# A nanobody against a DUF5675 protein from Pseudodesulfovibrio

The surface this nanobody covers on the DUF5675 domain-containing protein from Pseudodesulfovibrio is built mostly from loops, with a pair of methionines set among polar and charged side chains. All structures and binding effects described here are predictions, and none has been measured.

Target sequence: MLKKVELMRVEQGDEGTFGVLRLEGRAYCVTLEPPDRDNMANMSCIPAGHYMCRLVESPRFGRTFEVMNVPGRSHILLHPGNVVGDTRGCVLLGREFGRLRGDRAVLNSGKTFAGFLEQCGDVNEFAFMVTNAYEE

Starting nanobody: QVQLQESGGGLVQPGGSLRLSCIASGRVSDIIGYGWFRQVPGKERTFVSGINFVKTKTYYVNSVKGRFTISRDRAKNTVYLQMNSLKPEDTAVYYCAAELRGEADLYWGQGTQVTVSS

In silico complex, binder last:
Amino acid sequence: MLKKVELMRVEQGDEGTFGVLRLEGRAYCVTLEPPDRDNMANMSCIPAGHYMCRLVESPRFGRTFEVMNVPGRSHILLHPGNVVGDTRGCVLLGREFGRLRGDRAVLNSGKTFAGFLEQCGDVNEFAFMVTNAYEE
Amino acid sequence: QVQLQESGGGLVQPGGSLRLSCIASGRVSDIIGYGWFRQVPGKERTFVSGINFVKTKTYYVNSVKGRFTISRDRAKNTVYLQMNSLKPEDTAVYYCAAELRGEADLYWGQGTQVTVSS
Repeated sequence: MLKKVELMRVEQGDEGTFGVLRLEGRAYCVTLEPPDRDNMANMSCIPAGHYMCRLVESPRFGRTFEVMNVPGRSHILLHPGNVVGDTRGCVLLGREFGRLRGDRAVLNSGKTFAGFLEQCGDVNEFAFMVTNAYEE
Repeated sequence: QVQLQESGGGLVQPGGSLRLSCIASGRVSDIIGYGWFRQVPGKERTFVSGINFVKTKTYYVNSVKGRFTISRDRAKNTVYLQMNSLKPEDTAVYYCAAELRGEADLYWGQGTQVTVSS
């Protein structure tokens, strides 16, 4: 029964925000978000903090989870994608870090995201904690 | 409501320069920042540069750092993108966007074409 998902961000820079997604304390996959641009809409990763994710139906991505109540933001999803250009603030899930055409990336994102949805099963929501492990 | 109007696009040779302008009207006092985005046909808009009035910061995607400069004229409600050392890869439609206090969605201009070709 999935109740808690953690996004542990381990690297922040101009190429992106890189992290590890943990499901009930176990490392599951890696993540990519935009660089931290102070929560500017469509430009930035979201602030670190405690959120709830709820199951939604995205016209573009189908069944996915939306991060609720992000200050000044809407439609922040967990979804497939490989490079920062594939997101304006959403969290991209992938099997491993790598590079695509010179850009830092998460790889095998489609299969990894499908596997994440399988881990969720019938869960309609979970706690989502975002931590900047590079900060003290 | 905020309305945005871009100008300053055009055809330029590699190595050349252009200055894009974006004039805002309407609820301009609620604007907390601007962004410039660009779009190549068949692809989604991608971030180029932003300016945050609250934090007094500017942001750039790596491919334009050192070549592009975002600035604003508060009195004229205008944001600029000075684009130097232009490359063919910079060819795109450039869009101005405004972020308003308390609103999650950006307001967008109609775009201006920049073409870098010899």

Numbering runs sequentially along each chain and follows no antibody scheme. At the start, framework residues F37 and F47 of the nanobody rest on target M43. CDR2 meets target R37, D38 and M40, while CDR3 reaches across M40, A41 and N42 to R73 and S74. Each mutant is built on the current lead and compared with it.

## L106V

With L106V in CDR3, predicted affinity increases. The leucine lies against target A41 and N42; valine keeps both contacts and adds a backbone hydrogen bond to N42. The shorter side chain may let the loop settle closer while remaining nonpolar. Nanobody Y59 also shifts its packing from target D38 to M40. This mutant becomes the current lead.

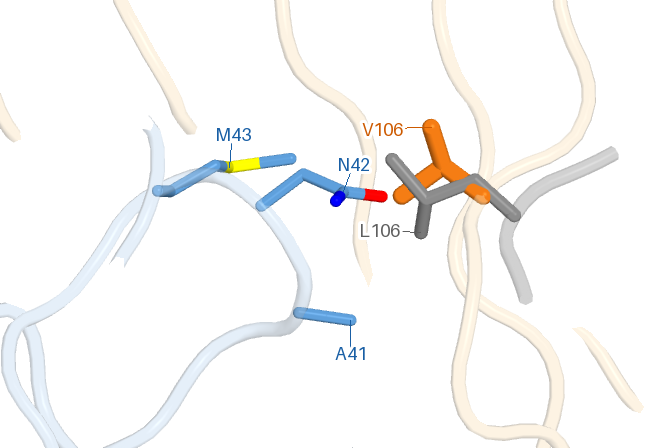
L106V beside target A41, N42 and M43, with the old side chain gray, the new one orange and target residues blue. In every panel, a dashed line is a polar contact in that particular model; only those that persist from model to model count as bonds in the text.

## Y34F

Y34F in CDR1 is about level with the current lead by the score. Either ring only grazes target M40 and M43, so the hydroxyl seems to contribute little. Nanobody E99 loses its packing on M40, and V106 loses its A41 contact and its bond to N42, at no evident cost. Tyrosine stays.

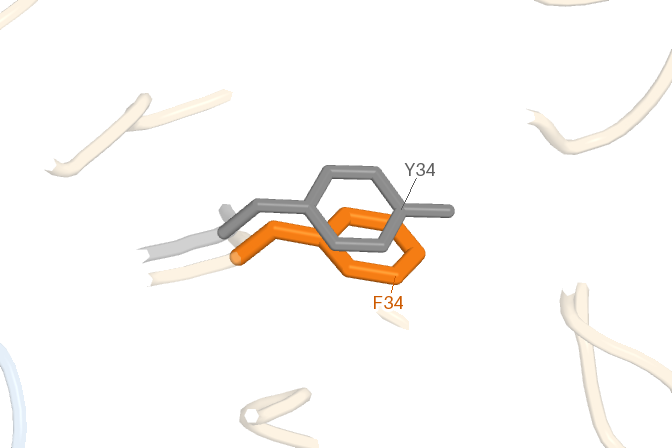
Y34F, with no target residue near enough to be drawn.

## D105T

The predicted effect of D105T in CDR3 is strongly negative. The aspartate hydrogen-bonds to target S74, whereas the threonine mutant cannot be placed reliably on the target. Threonine branches close to the backbone and has less polar reach, which may spoil the bond or the loop's shape. The replacement is dropped.

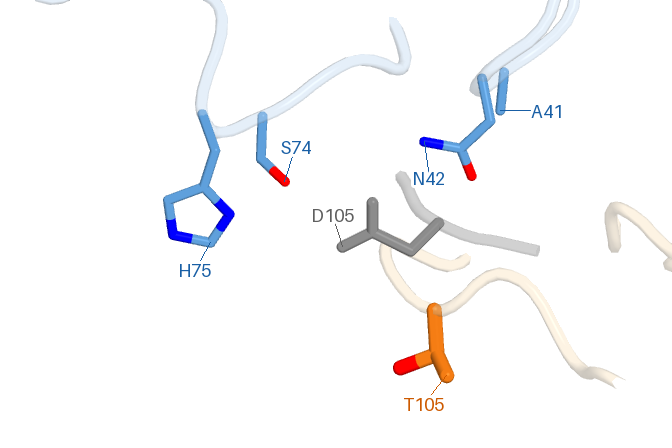
D105T laid onto the earlier design's pose, with target A41, N42, S74 and H75.

## N52F

N52F in CDR2 is computed to be highly unfavorable. The asparagine sits against target M40, and with phenylalanine no dependable binding mode emerges. An aromatic ring often suits a methionine neighbor, but here it probably needs more room than is available. Asparagine is retained.

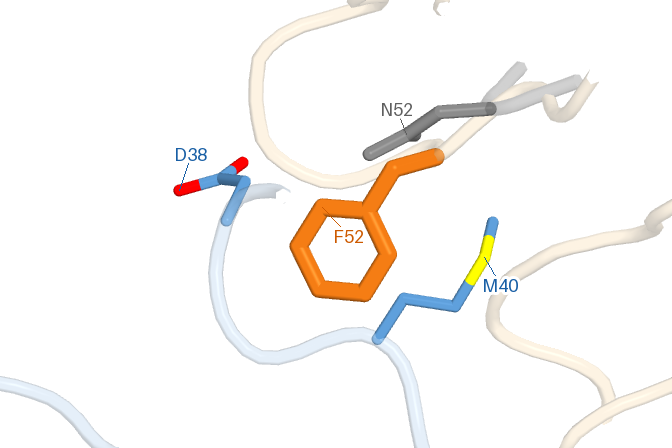
N52F near target D38 and M40.

## A104G

A104G in CDR3 is superior by the score. Alanine packs against target R73 and S74. Glycine trades that packing for hydrogen bonds from its backbone to S74, including one between the two main chains. Removing the methyl group plausibly allows a closer approach, although nanobody V106 loses its bond to target N42. The current lead is now L106V/A104G.

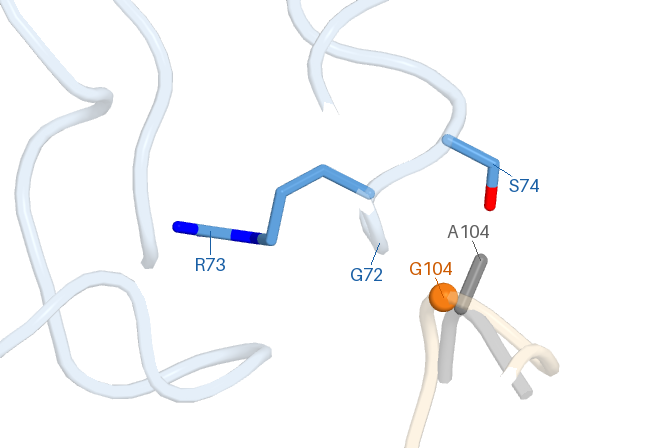
A104G alongside target G72, R73 and S74.

## E99D

Predicted affinity rises with E99D in CDR3. Glutamate touches target M40 and A41 and hydrogen-bonds to the A41 backbone; aspartate keeps both A41 interactions and lets go of M40.

Elsewhere, nanobody D105 gains a hydrogen bond to target H75, and V106 recovers its bond to N42. Nanobody F37 loses contact with N42, and G104 keeps only its main-chain pairing with S74. A shorter tether to A41 may seat the whole loop better. E99D joins the current lead.

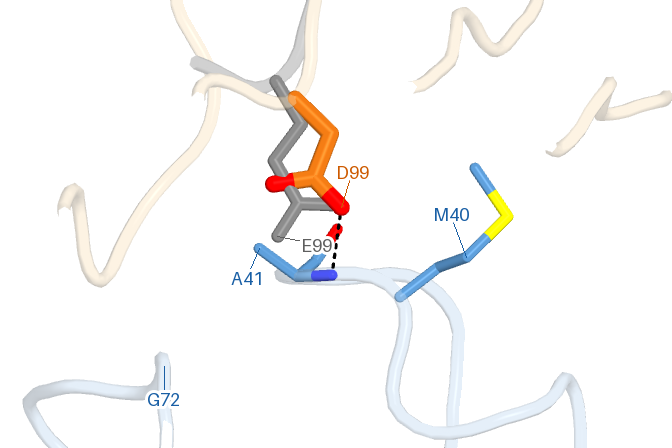
E99D with target M40, A41 and G72.

## Y59V

Y59V in CDR2 is far inferior by the score. The tyrosine packs against target R37 and M40 and hydrogen-bonds to D38, while the valine mutant has no trustworthy pose. Valine offers neither a broad ring nor a hydroxyl, and this replacement cannot separate the two losses. Y59 stays.

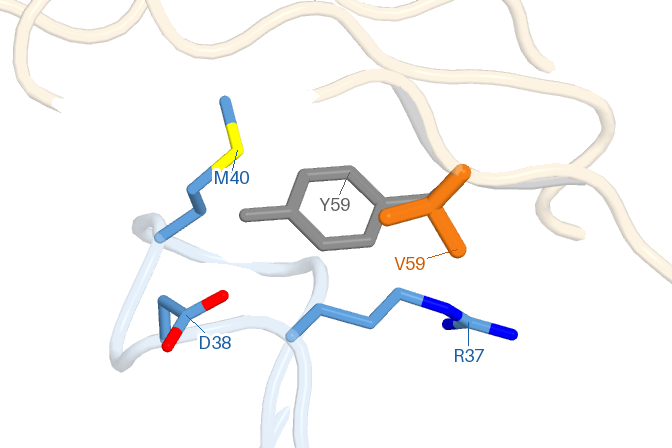
Y59V superimposed on the earlier design's pose, with target R37, D38 and M40.

## G35N

For G35N in CDR1, predicted affinity decreases sharply. The glycine makes only marginal contact with target M43, yet asparagine leaves the placement of the nanobody uncertain. The space above the glycine may be needed to accommodate the target's loop. The current lead is unchanged.

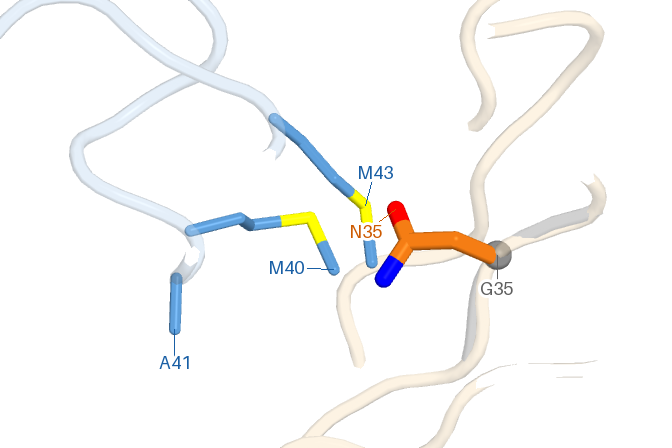
G35N laid onto the earlier design's pose, near target M40, A41 and M43.

## G104E

G104E is computed to be very unfavorable. Glutamate packs against target G72, R73 and S74 and hydrogen-bonds to S74, but glycine's main-chain pairing disappears. Nanobody D105 also loses its bonds to target N42 and H75, and D99 its packing on A41.

Glycine outperforms both alanine and glutamate, suggesting that a side chain here holds CDR3 out of its preferred position, whatever local contacts it adds. G104 is kept.

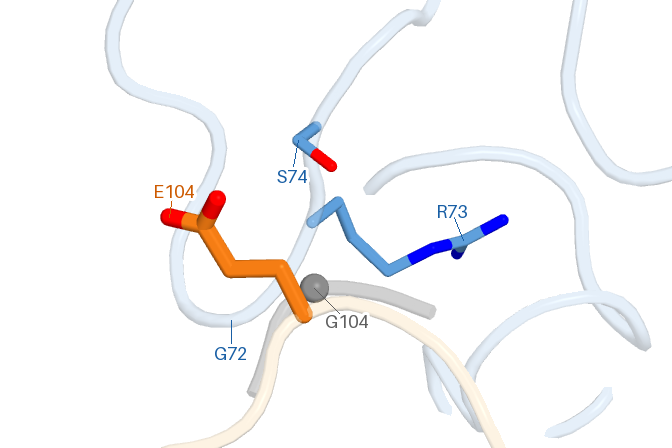
G104E next to target G72, R73 and S74.

## V106T

V106T has a large negative predicted effect. Threonine still hydrogen-bonds to target N42 but lacks valine's packing on A41 and N42. Nanobody F37 moves from target M43 to N42, Y59 loses M40, and D99 picks it up. A like-charge approach between nanobody K43 and target R101 also disappears.

Threonine and valine are nearly the same shape, so the likely problem is a hydroxyl where the site prefers a methyl group. Valine remains.

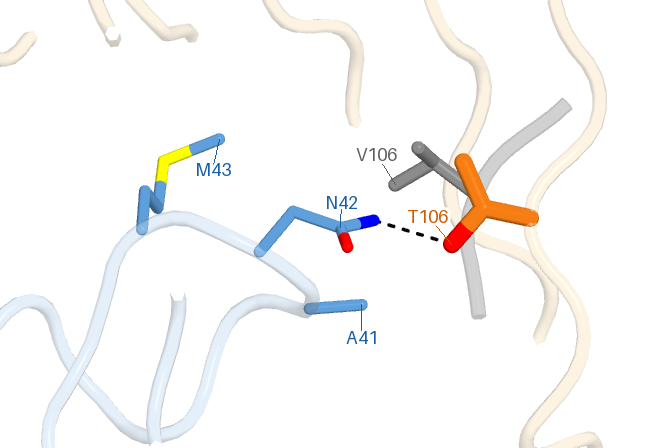
V106T beside target A41, N42 and M43.

## G35W

By the score, G35W is much inferior to the current lead. In place of glycine's faint contact with target M43, tryptophan yields no credible docking arrangement. With a polar amide and a large aromatic both faring badly, crowding is a more plausible explanation than polarity. Glycine is retained.

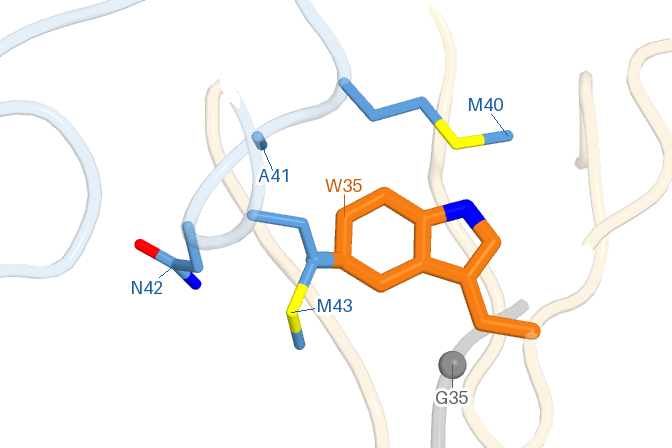
G35W overlaid on the earlier design's pose, with target M40, A41, N42 and M43.

## D105E

D105E leaves predicted affinity essentially unchanged. Aspartate hydrogen-bonds to target N42 and H75, and the longer glutamate bonds to S74 and H75 instead. This polar patch seems to offer interchangeable partners. Nanobody K43 no longer sits close to target R101, with no net benefit, and the replacement is not adopted.

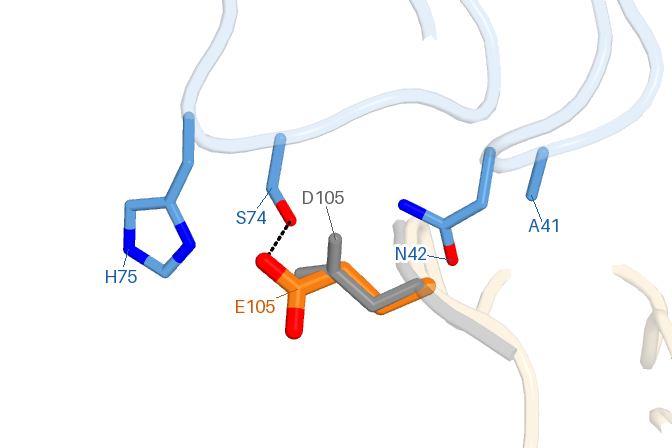
D105E among target A41, N42, S74 and H75.

## K57R

K57R in CDR2 is computed to be roughly neutral. Arginine preserves lysine's salt bridge to target D38 and adds packing against it, while the like-charge pairing of nanobody K43 with target R101 is again absent. Either cation appears to satisfy D38, and lysine stays.

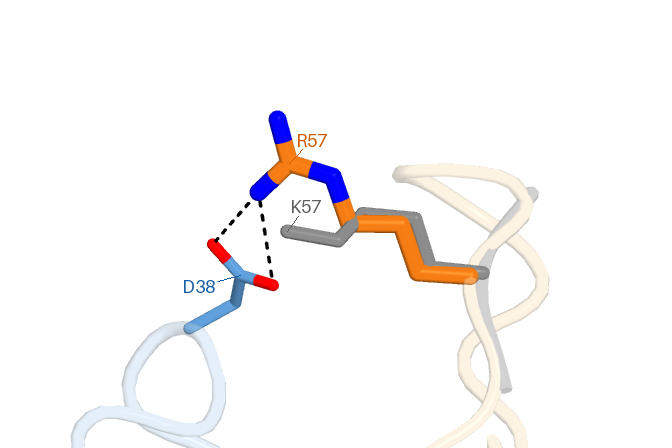
K57R facing target D38.

## D105N

The predicted effect of D105N is negligible. Asparagine keeps the hydrogen bond to target N42 and exchanges H75 for S74, so a negative charge seems unnecessary. Aspartate, glutamate and asparagine all carry a carbonyl-containing group that threonine lacks, which may explain the pattern, though threonine was tested on an earlier lead. D105 is kept.

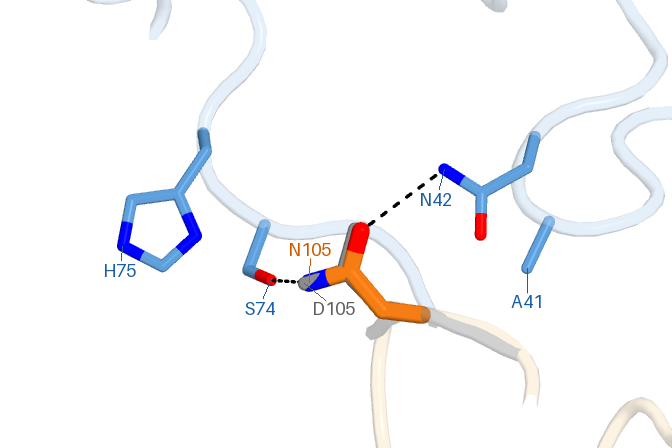
D105N with target A41, N42, S74 and H75.

## Y34F with the altered CDR3

Y34F, now on the L106V/A104G/E99D background, again makes little difference to predicted affinity. Both rings just brush target M40 and M43, and this time no other contacts change. The hydroxyl appears dispensable in both settings, but removing it earns nothing, so tyrosine remains.

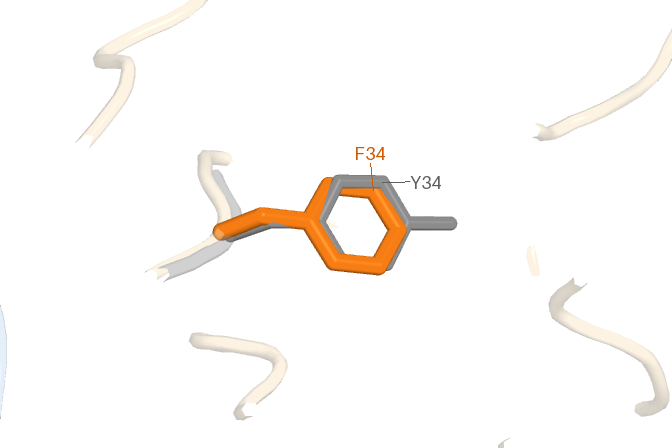
Y34F on this background, with no target residue within drawing range.

## The resulting design

The best design is E99D/A104G/V106 in CDR3, the product of L106V, A104G and E99D in that order. It is far superior to the starting nanobody by the score, and its interface is modelled with confidence. Each of these replacements removes a single carbon from a side chain.

Final nanobody: QVQLQESGGGLVQPGGSLRLSCIASGRVSDIIGYGWFRQVPGKERTFVSGINFVKTKTYYVNSVKGRFTISRDRAKNTVYLQMNSLKPEDTAVYYCAADLRGEGDVYWGQGTQVTVSS

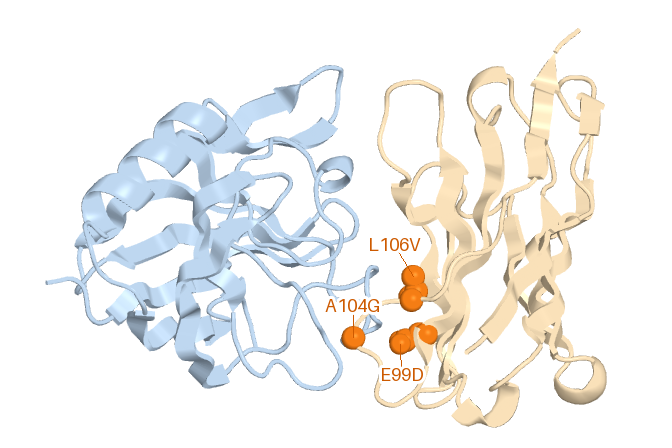
The whole final complex, with the target pale blue, the nanobody pale orange and the side chains that differ from the start shown as orange spheres.

## What this target wants from a binder

The predictions favor a compact CDR3 that lies close to the target's loops. That means aspartate at 99 to bond with the backbone of target A41, glycine at 104 to pair with S74, and a small nonpolar valine at 106 against A41 and N42. At nanobody position 105, aspartate, glutamate or asparagine can serve the polar patch of target N42, S74 and H75.

In CDR2, they favor Y59 spanning target R37, D38 and M40, a modest side chain such as asparagine at 52, and lysine or arginine at 57 opposite D38. Nanobody position 35 does best as glycine, while 34 accepts tyrosine or phenylalanine.

Other modelled contacts go untested. Nanobody F37 and F47 cover target M43, and nanobody E44, K55 and K65 form salt bridges with target R60, D38 and D14, respectively.

On the nanobody, the predictions argue against added bulk at 35, 52 or 104, threonine at 105 or 106, and trading the tyrosine at 59 for a small aliphatic residue.